# Substitutions in a minibinder against ribosomal protein bL25

The target was large ribosomal subunit protein bL25 from Eubacteriales.

Target sequence: MEKVILKAIERIEKPRKVREAGFIPGVLYGEGSKATSVKFEASALKRILAKHGSNAKVWVSMDENEKFGFIKEVQKHPVEGNVIHLDVQLVSRDQEIKLQLPISFIGIEELEHRMLLLQVYKSEIEVVGRTNLMPNVVVVDVSNKEMGDAITFRDFDLDNQIRINDSKDEIYAVIKANKEQPAEEPTENETT

Starting binder sequence: MSEEERKKLYEEFVKKLKEMKEKIMKEIAKLTKDDEEGFAIVEKMIKEMKEFHEKAMKELSPSQKIMLKYLYIKLRDQIDDAVDEKKQ

Structure prediction before any mutation:
Amino acid sequence: MEKVILKAIERIEKPRKVREAGFIPGVLYGEGSKATSVKFEASALKRILAKHGSNAKVWVSMDENEKFGFIKEVQKHPVEGNVIHLDVQLVSRDQEIKLQLPISFIGIEELEHRMLLLQVYKSEIEVVGRTNLMPNVVVVDVSNKEMGDAITFRDFDLDNQIRINDSKDEIYAVIKANKEQPAEEPTENETT
Amino acid sequence: MSEEERKKLYEEFVKKLKEMKEKIMKEIAKLTKDDEEGFAIVEKMIKEMKEFHEKAMKELSPSQKIMLKYLYIKLRDQIDDAVDEKKQ
Repeated sequence: MEKVILKAIERIEKPRKVREAGFIPGVLYGEGSKATSVKFEASALKRILAKHGSNAKVWVSMDENEKFGFIKEVQKHPVEGNVIHLDVQLVSRDQEIKLQLPISFIGIEELEHRMLLLQVYKSEIEVVGRTNLMPNVVVVDVSNKEMGDAITFRDFDLDNQIRINDSKDEIYAVIKANKEQPAEEPTENETT
Repeated sequence: MSEEERKKLYEEFVKKLKEMKEKIMKEIAKLTKDDEEGFAIVEKMIKEMKEFHEKAMKELSPSQKIMLKYLYIKLRDQIDDAVDEKKQ
């Protein structure tokens, strides 16, 4: 629901000069816009990526105009890990896109109270759907799951117009018995 | 020109741009800081890539122009970074 605004500034500078000035070079392209060499304020971009991820849906503000889009690609320095280049794709809100959505598991405390734990195998799901229907995260409540249950795409609360691009048999997590922890000694749960 | 023929033409232009970029990157890898002739060769190759891109744009649909321009800008940013690294 939060409207994320990313200010873009058209540039003629080469990428190195852009970075030296405290900006991140990039490209803005897509529906209803010419492909444009742009730059973004590094601090604002860092906050957006930290809060909303590498595929964040954004409103790109350029020259007093706002257009809807998403971060298409983030390039990072292979040693330093800082962002060095950014691609933003402008889309209509009804355009179909393919994204890797992060999975957030809730209700883990309830599992732990029942001496169960969640073993996560895959923390994202690939989906295809209209941009306006895409959530930023997929939430799965595991509080009532039982030992041996597997988390599959059927457990996700996604709009029915969103299609799953992963295998139907993909297992994202399983519910396992927590190791028994005797309260009085450090021996492990299982004395086998 | 049919839509299928236009799609094939676009794909050919994409392939050619990527090939030109890779050839340029190979020449950049050979450079040392003081290699004036090497930098001149790379500059000529960059000019040829620019001219190819401009010529290709004239033959494409509006949506294809946007995508080819996006690719060109991206490849050119990578080339410019590589050249600047060699000048240090």

All structures and binding outcomes were computed predictions, and none was tested by experiment.

## 1. E85D

The binder substitution E85D left predicted binding essentially unchanged. E85, on helix 3, had no stable target contact, whereas the shorter aspartate formed a salt bridge with target R16. The new charge pair brought no evident benefit, and the starting design remained the baseline.

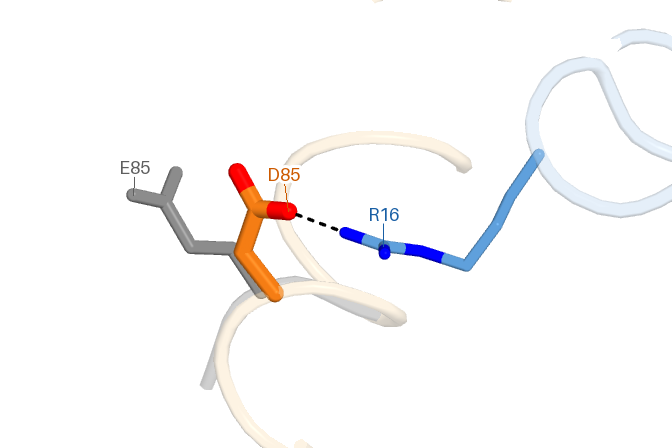
E85D beside target R16, with the old side chain in gray, the new one in orange and the target in blue. Here and below, any dashes link polar atoms that lie close in one sampled model; some don't hold up in repeat predictions, and the text doesn't count them.

## 2. D84R

With D84R, predicted binding was much weaker. D84 on helix 3 had rested against target R16, and the mutant could not be placed reliably. Arginine probably met repulsion from the basic patch formed by target K14, R16, K17 and R19.

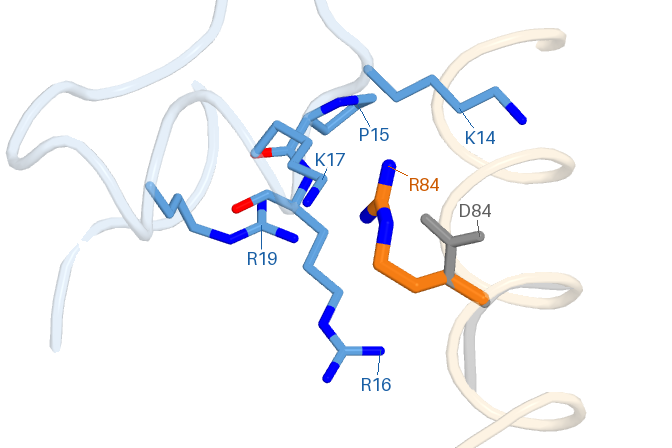
D84R overlaid on the baseline pose, with target K14, P15, R16, K17 and R19.

## 3. E36K+E85D

E36K+E85D made no appreciable difference to predicted binding and was not kept. Position 36, on binder helix 2, formed no lasting target contact with either charge. D85 again paired with target R16 to no apparent advantage.

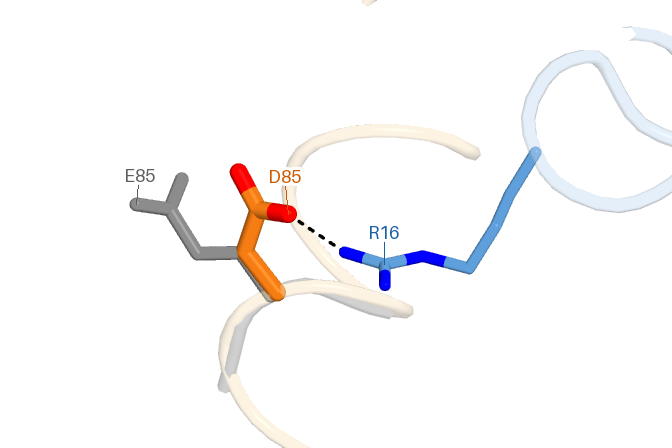
E85D with target R16.

## 4. K55Q

The K55Q mutant was about level with the baseline in predicted binding and was set aside. Neither side chain at this helix 2 position engaged the target, consistent with its charge mattering little.

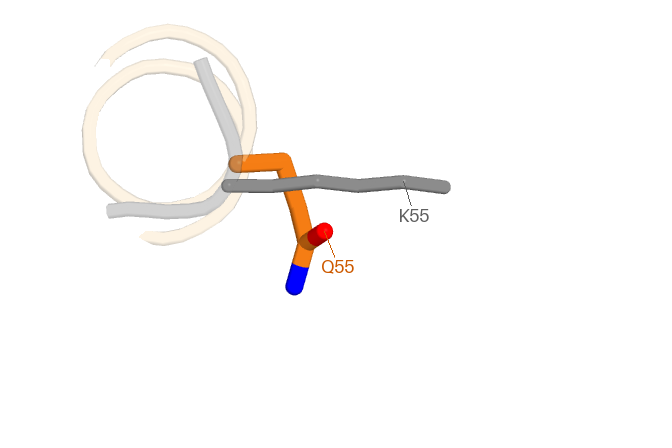
K55Q, with no target residue near enough to draw.

## 5. D77L

D77L made predicted binding much weaker. From helix 3, D77 had formed a salt bridge with target R11, hydrogen-bonded to target H85 and lain against that histidine and P15. The mutant had no dependable bound arrangement. Leucine is similar in size but can make neither polar interaction, suggesting that the carboxylate was what mattered.

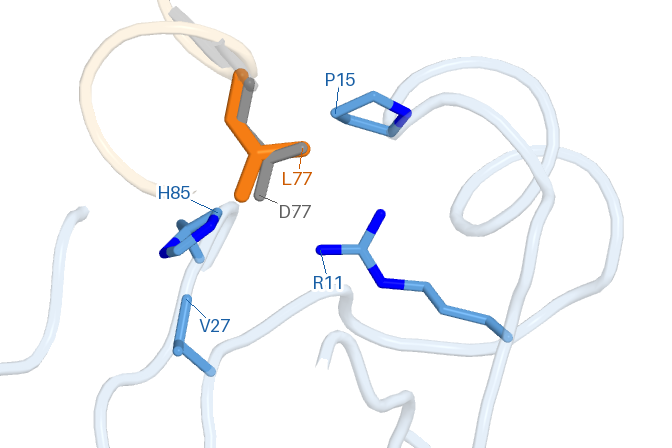
D77L overlaid on the baseline pose, with target R11, P15, V27 and H85.

## 6. I66K

Predicted binding was weaker with I66K, so the starting design stayed the baseline. I66 on helix 3 had only grazed target Y29, G30, S33 and A35, yet the mutant's placement became uncertain. A long, charged side chain may be poorly accommodated against these uncharged residues.

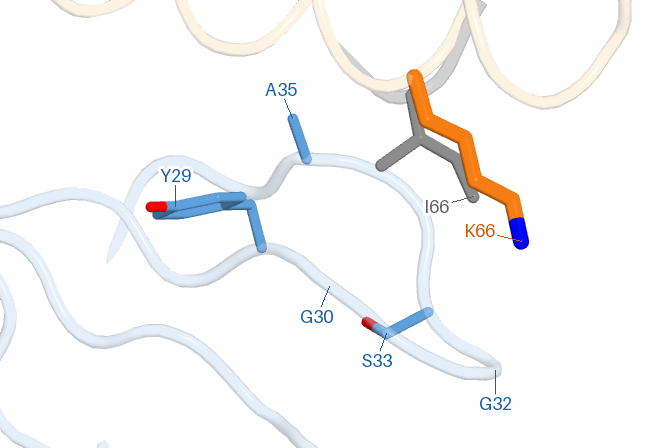
I66K with target Y29, G30, G32, S33 and A35.

## 7. T32S+K33P+K69Q

T32S+K33P+K69Q gave stronger predicted binding and became the baseline. Binder loop positions 32 and 33 had no persistent target contact before or after, and Q69 on helix 3 leaned on target A35 as lysine had. The contacts therefore did not explain the gain. Proline may have stiffened the loop, or losing positive charge may have helped, but no substitution was isolated.

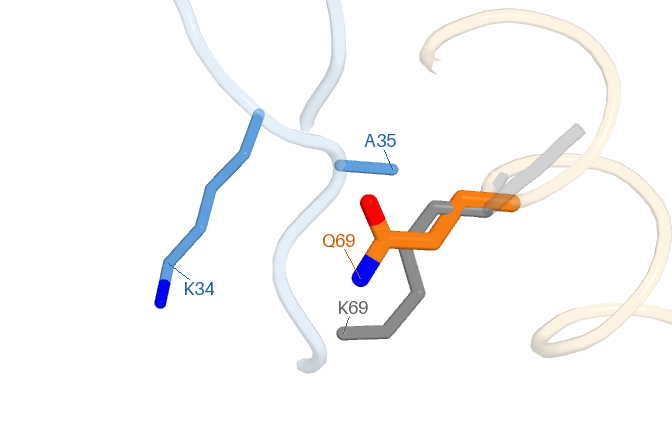
K69Q with target K34 and A35.

## 8. Y70V+D81V

For Y70V+D81V, predicted binding was much weaker than for the new baseline. On helix 3, Y70 had covered target V27, Y29 and D87 and hydrogen-bonded to D87, while D81 had touched target P15 and formed a salt bridge with R19. No reliable complex emerged. Valine offers neither the ring's reach nor the acid's charge, and either loss could have contributed.

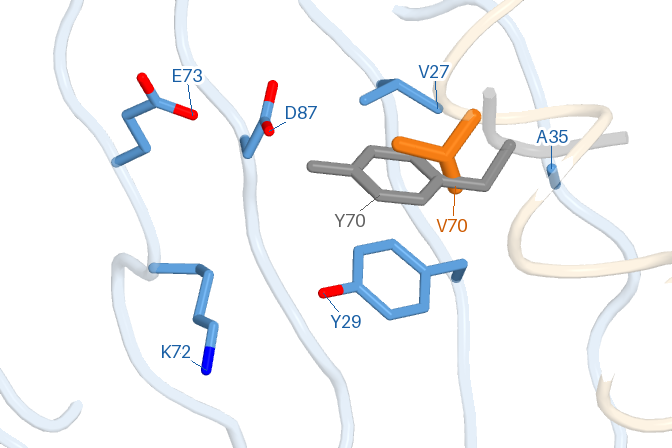
Y70V with target V27, Y29, A35, K72, E73 and D87.

## 9. Y70M

Y70M led to weaker predicted binding. Methionine kept the nonpolar contacts with target V27 and Y29 but lost both the packing and the hydrogen bond with D87. A new hydrogen bond from binder Q78 to target Q75 did not compensate. The site appeared to prefer tyrosine's combination of a flat ring and a hydroxyl.

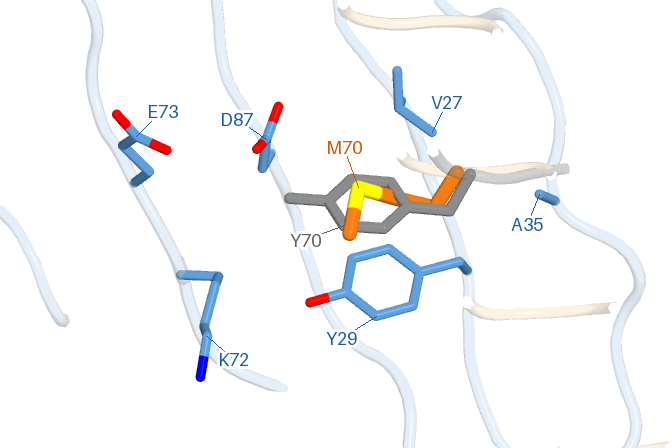
Y70M with target V27, Y29, A35, K72, E73 and D87.

## 10. Q69G

Predicted binding grew stronger with Q69G, which was carried into the baseline. Glutamine had pressed against target A35, whereas glycine hardly reached it. Although glycine usually costs helix stability, removing the side chain may have let helix 3 settle more comfortably against this target loop.

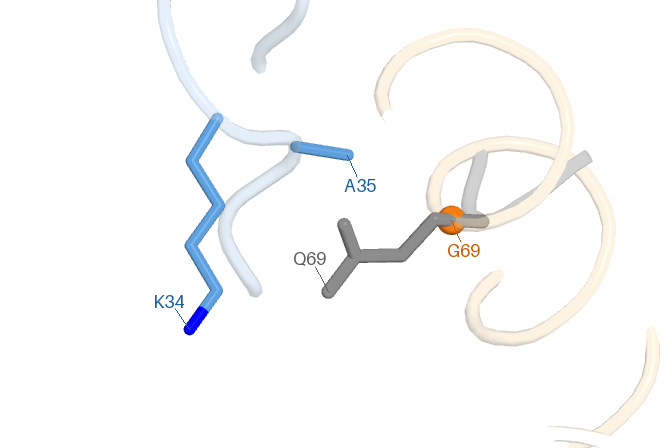
Q69G with target K34 and A35.

## 11. G69E+E85W

The G69E+E85W mutant showed weaker predicted binding. E69 restored packing against target A35, and W85 brushed target R16, where glutamate had made no stable contact. Binder K87 also ceased to lie near the similarly charged target K14, which should have been favorable. Renewed bulk at position 69 was a plausible cause, but its effect could not be separated from the tryptophan's.

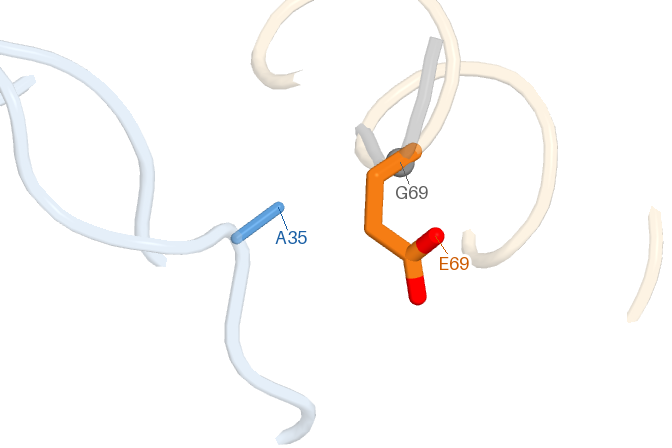
G69E with target A35.

## 12. Y70G+D77S

Y70G+D77S resulted in much weaker predicted binding, and the binder's position could not be established. Glycine removed the ring that had met target V27, Y29 and D87. Serine lacked the charge that had paired with target R11 and had less reach toward H85. Both positions had been sensitive individually, so both probably contributed.

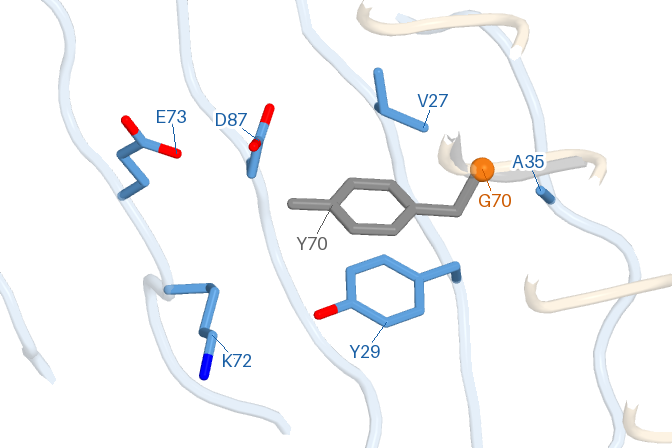
Y70G overlaid on the baseline pose, with target V27, Y29, A35, K72, E73 and D87.

## 13. G69F+D81V+E85D

Predicted binding was far weaker for G69F+D81V+E85D, which yielded no trustworthy complex. Phenylalanine may have crowded target A35, and valine could not replace the salt bridge from binder D81 to target R19. E85D had been neutral earlier, making the other two the likelier causes, in unknown proportion.

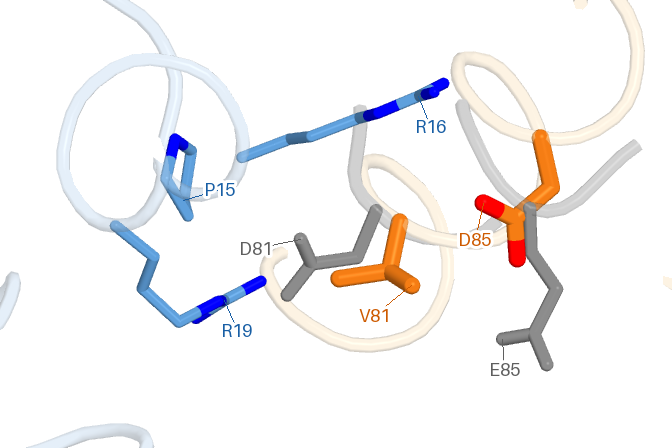
D81V+E85D with target P15, R16 and R19.

## 14. Y70W+D81L

With Y70W+D81L, predicted binding was much weaker, and the bound arrangement was unresolved. Tryptophan is aromatic, but it is bulkier than tyrosine and lacks the hydroxyl suited to target D87. Leucine could in principle cover target P15 but cannot pair with R19. Added hydrophobic surface seemed a poor exchange for these polar contacts.

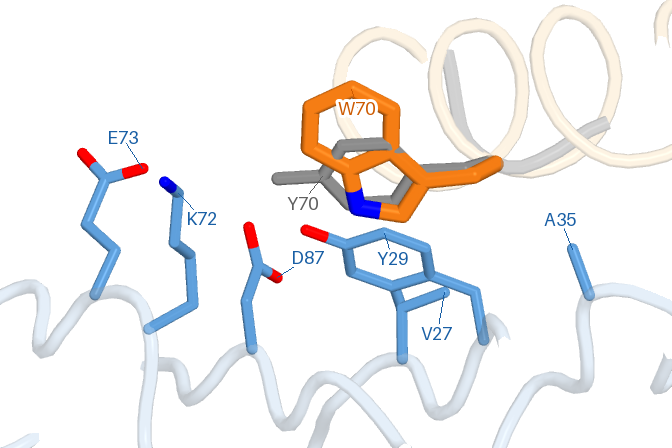
Y70W with target V27, Y29, A35, K72, E73 and D87.

## 15. E85D

On the current baseline, E85D left predicted binding about the same and was not adopted. Glutamate had no lasting target contact, and this time aspartate only skimmed target R16. With or without a salt bridge, the two acids appeared interchangeable.

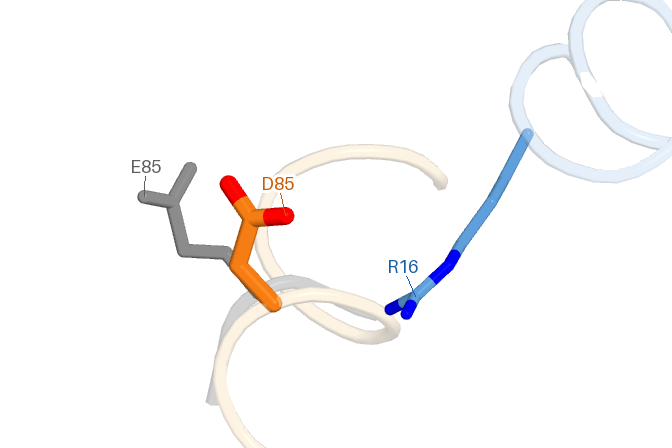
E85D next to target R16.

## 16. I66L+Y70H

I66L+Y70H produced much weaker predicted binding. In this baseline I66 lay against target G32 and S33, whereas leucine met Y29, G30 and K34. H70 retained contact with target V27 and Y29 and the hydrogen bond to D87, but no longer packed against D87. Binder M67 also lost contact with target Y29. Keeping the hydrogen bond was evidently not enough; the rearranged packing may have been responsible, though neither substitution was tested alone.

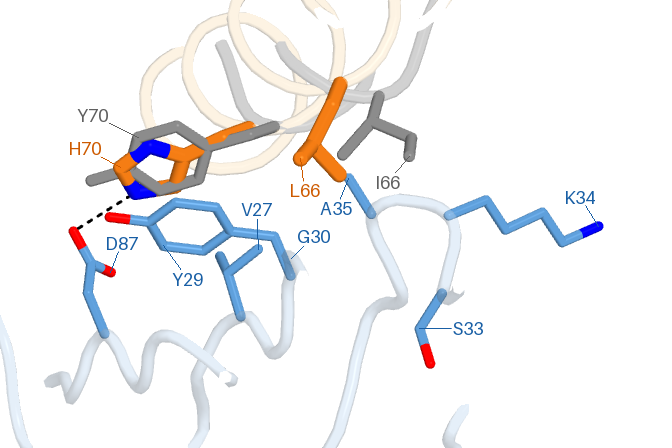
I66L+Y70H with target V27, Y29, G30, S33, K34, A35 and D87.

## 17. S61N+I66N

S61N+I66N made predicted binding stronger and became the baseline. Binder loop position 61 had no stable target contact in either form. Where I66 had rested on target G32 and S33, N66 sat against G30 and hydrogen-bonded to the backbone of G30 and S33. A short, neutral amide suits exposed loop backbone, offering a plausible explanation, although a contribution from S61N could not be excluded.

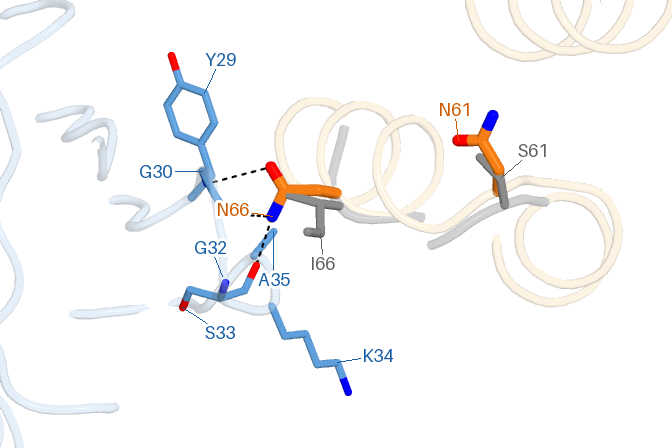
S61N+I66N with target Y29, G30, G32, S33, K34 and A35.

## Final design and target preferences

The best design carried T32S+K33P+S61N+I66N+K69G. Its predicted binding was much stronger than that of the starting design, and its interface was modelled with confidence.

Final binder sequence: MSEEERKKLYEEFVKKLKEMKEKIMKEIAKLSPDDEEGFAIVEKMIKEMKEFHEKAMKELNPSQKNMLGYLYIKLRDQIDDAVDEKKQ

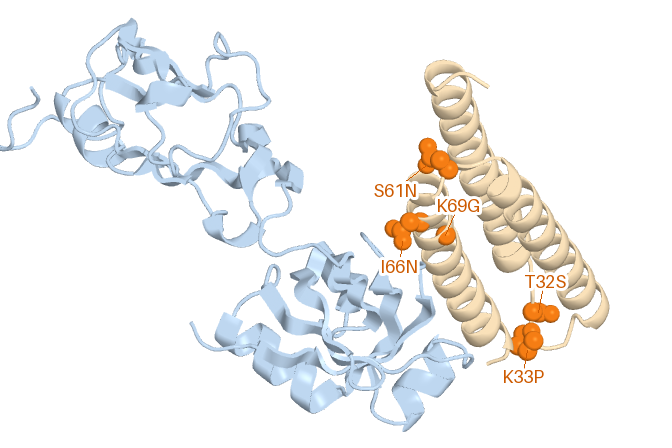
The final complex, with the target in pale blue, the binder in pale orange and side chains differing from the start as orange spheres.

The predictions favored an interface carried by binder helix 3, with tyrosine at 70 spanning target V27, Y29 and D87, and aspartate at 77 engaging target R11 and H85. They also favored aspartates facing the target's basic patch: D84 against R16, and probably D81 against R19, although D81 was changed only in combinations. Binder M67 and I73 supplied nonpolar packing, K74 paired with target E73 and D87, and binder D80 and Q88 touched target K14 and R16, respectively, but none of these was varied.

Beside the target loop from G30 to A35, the preferred designs had glycine at binder position 69 and a neutral, backbone-bonding asparagine at 66. Exchanging acids at 85 or altering 36 and 55 offered nothing evident. The predictions argued against positive charge at 66 or 84, replacement of Y70, hydrophobic residues in place of the salt-bridging D77 and D81, and, less certainly, bulk at 69.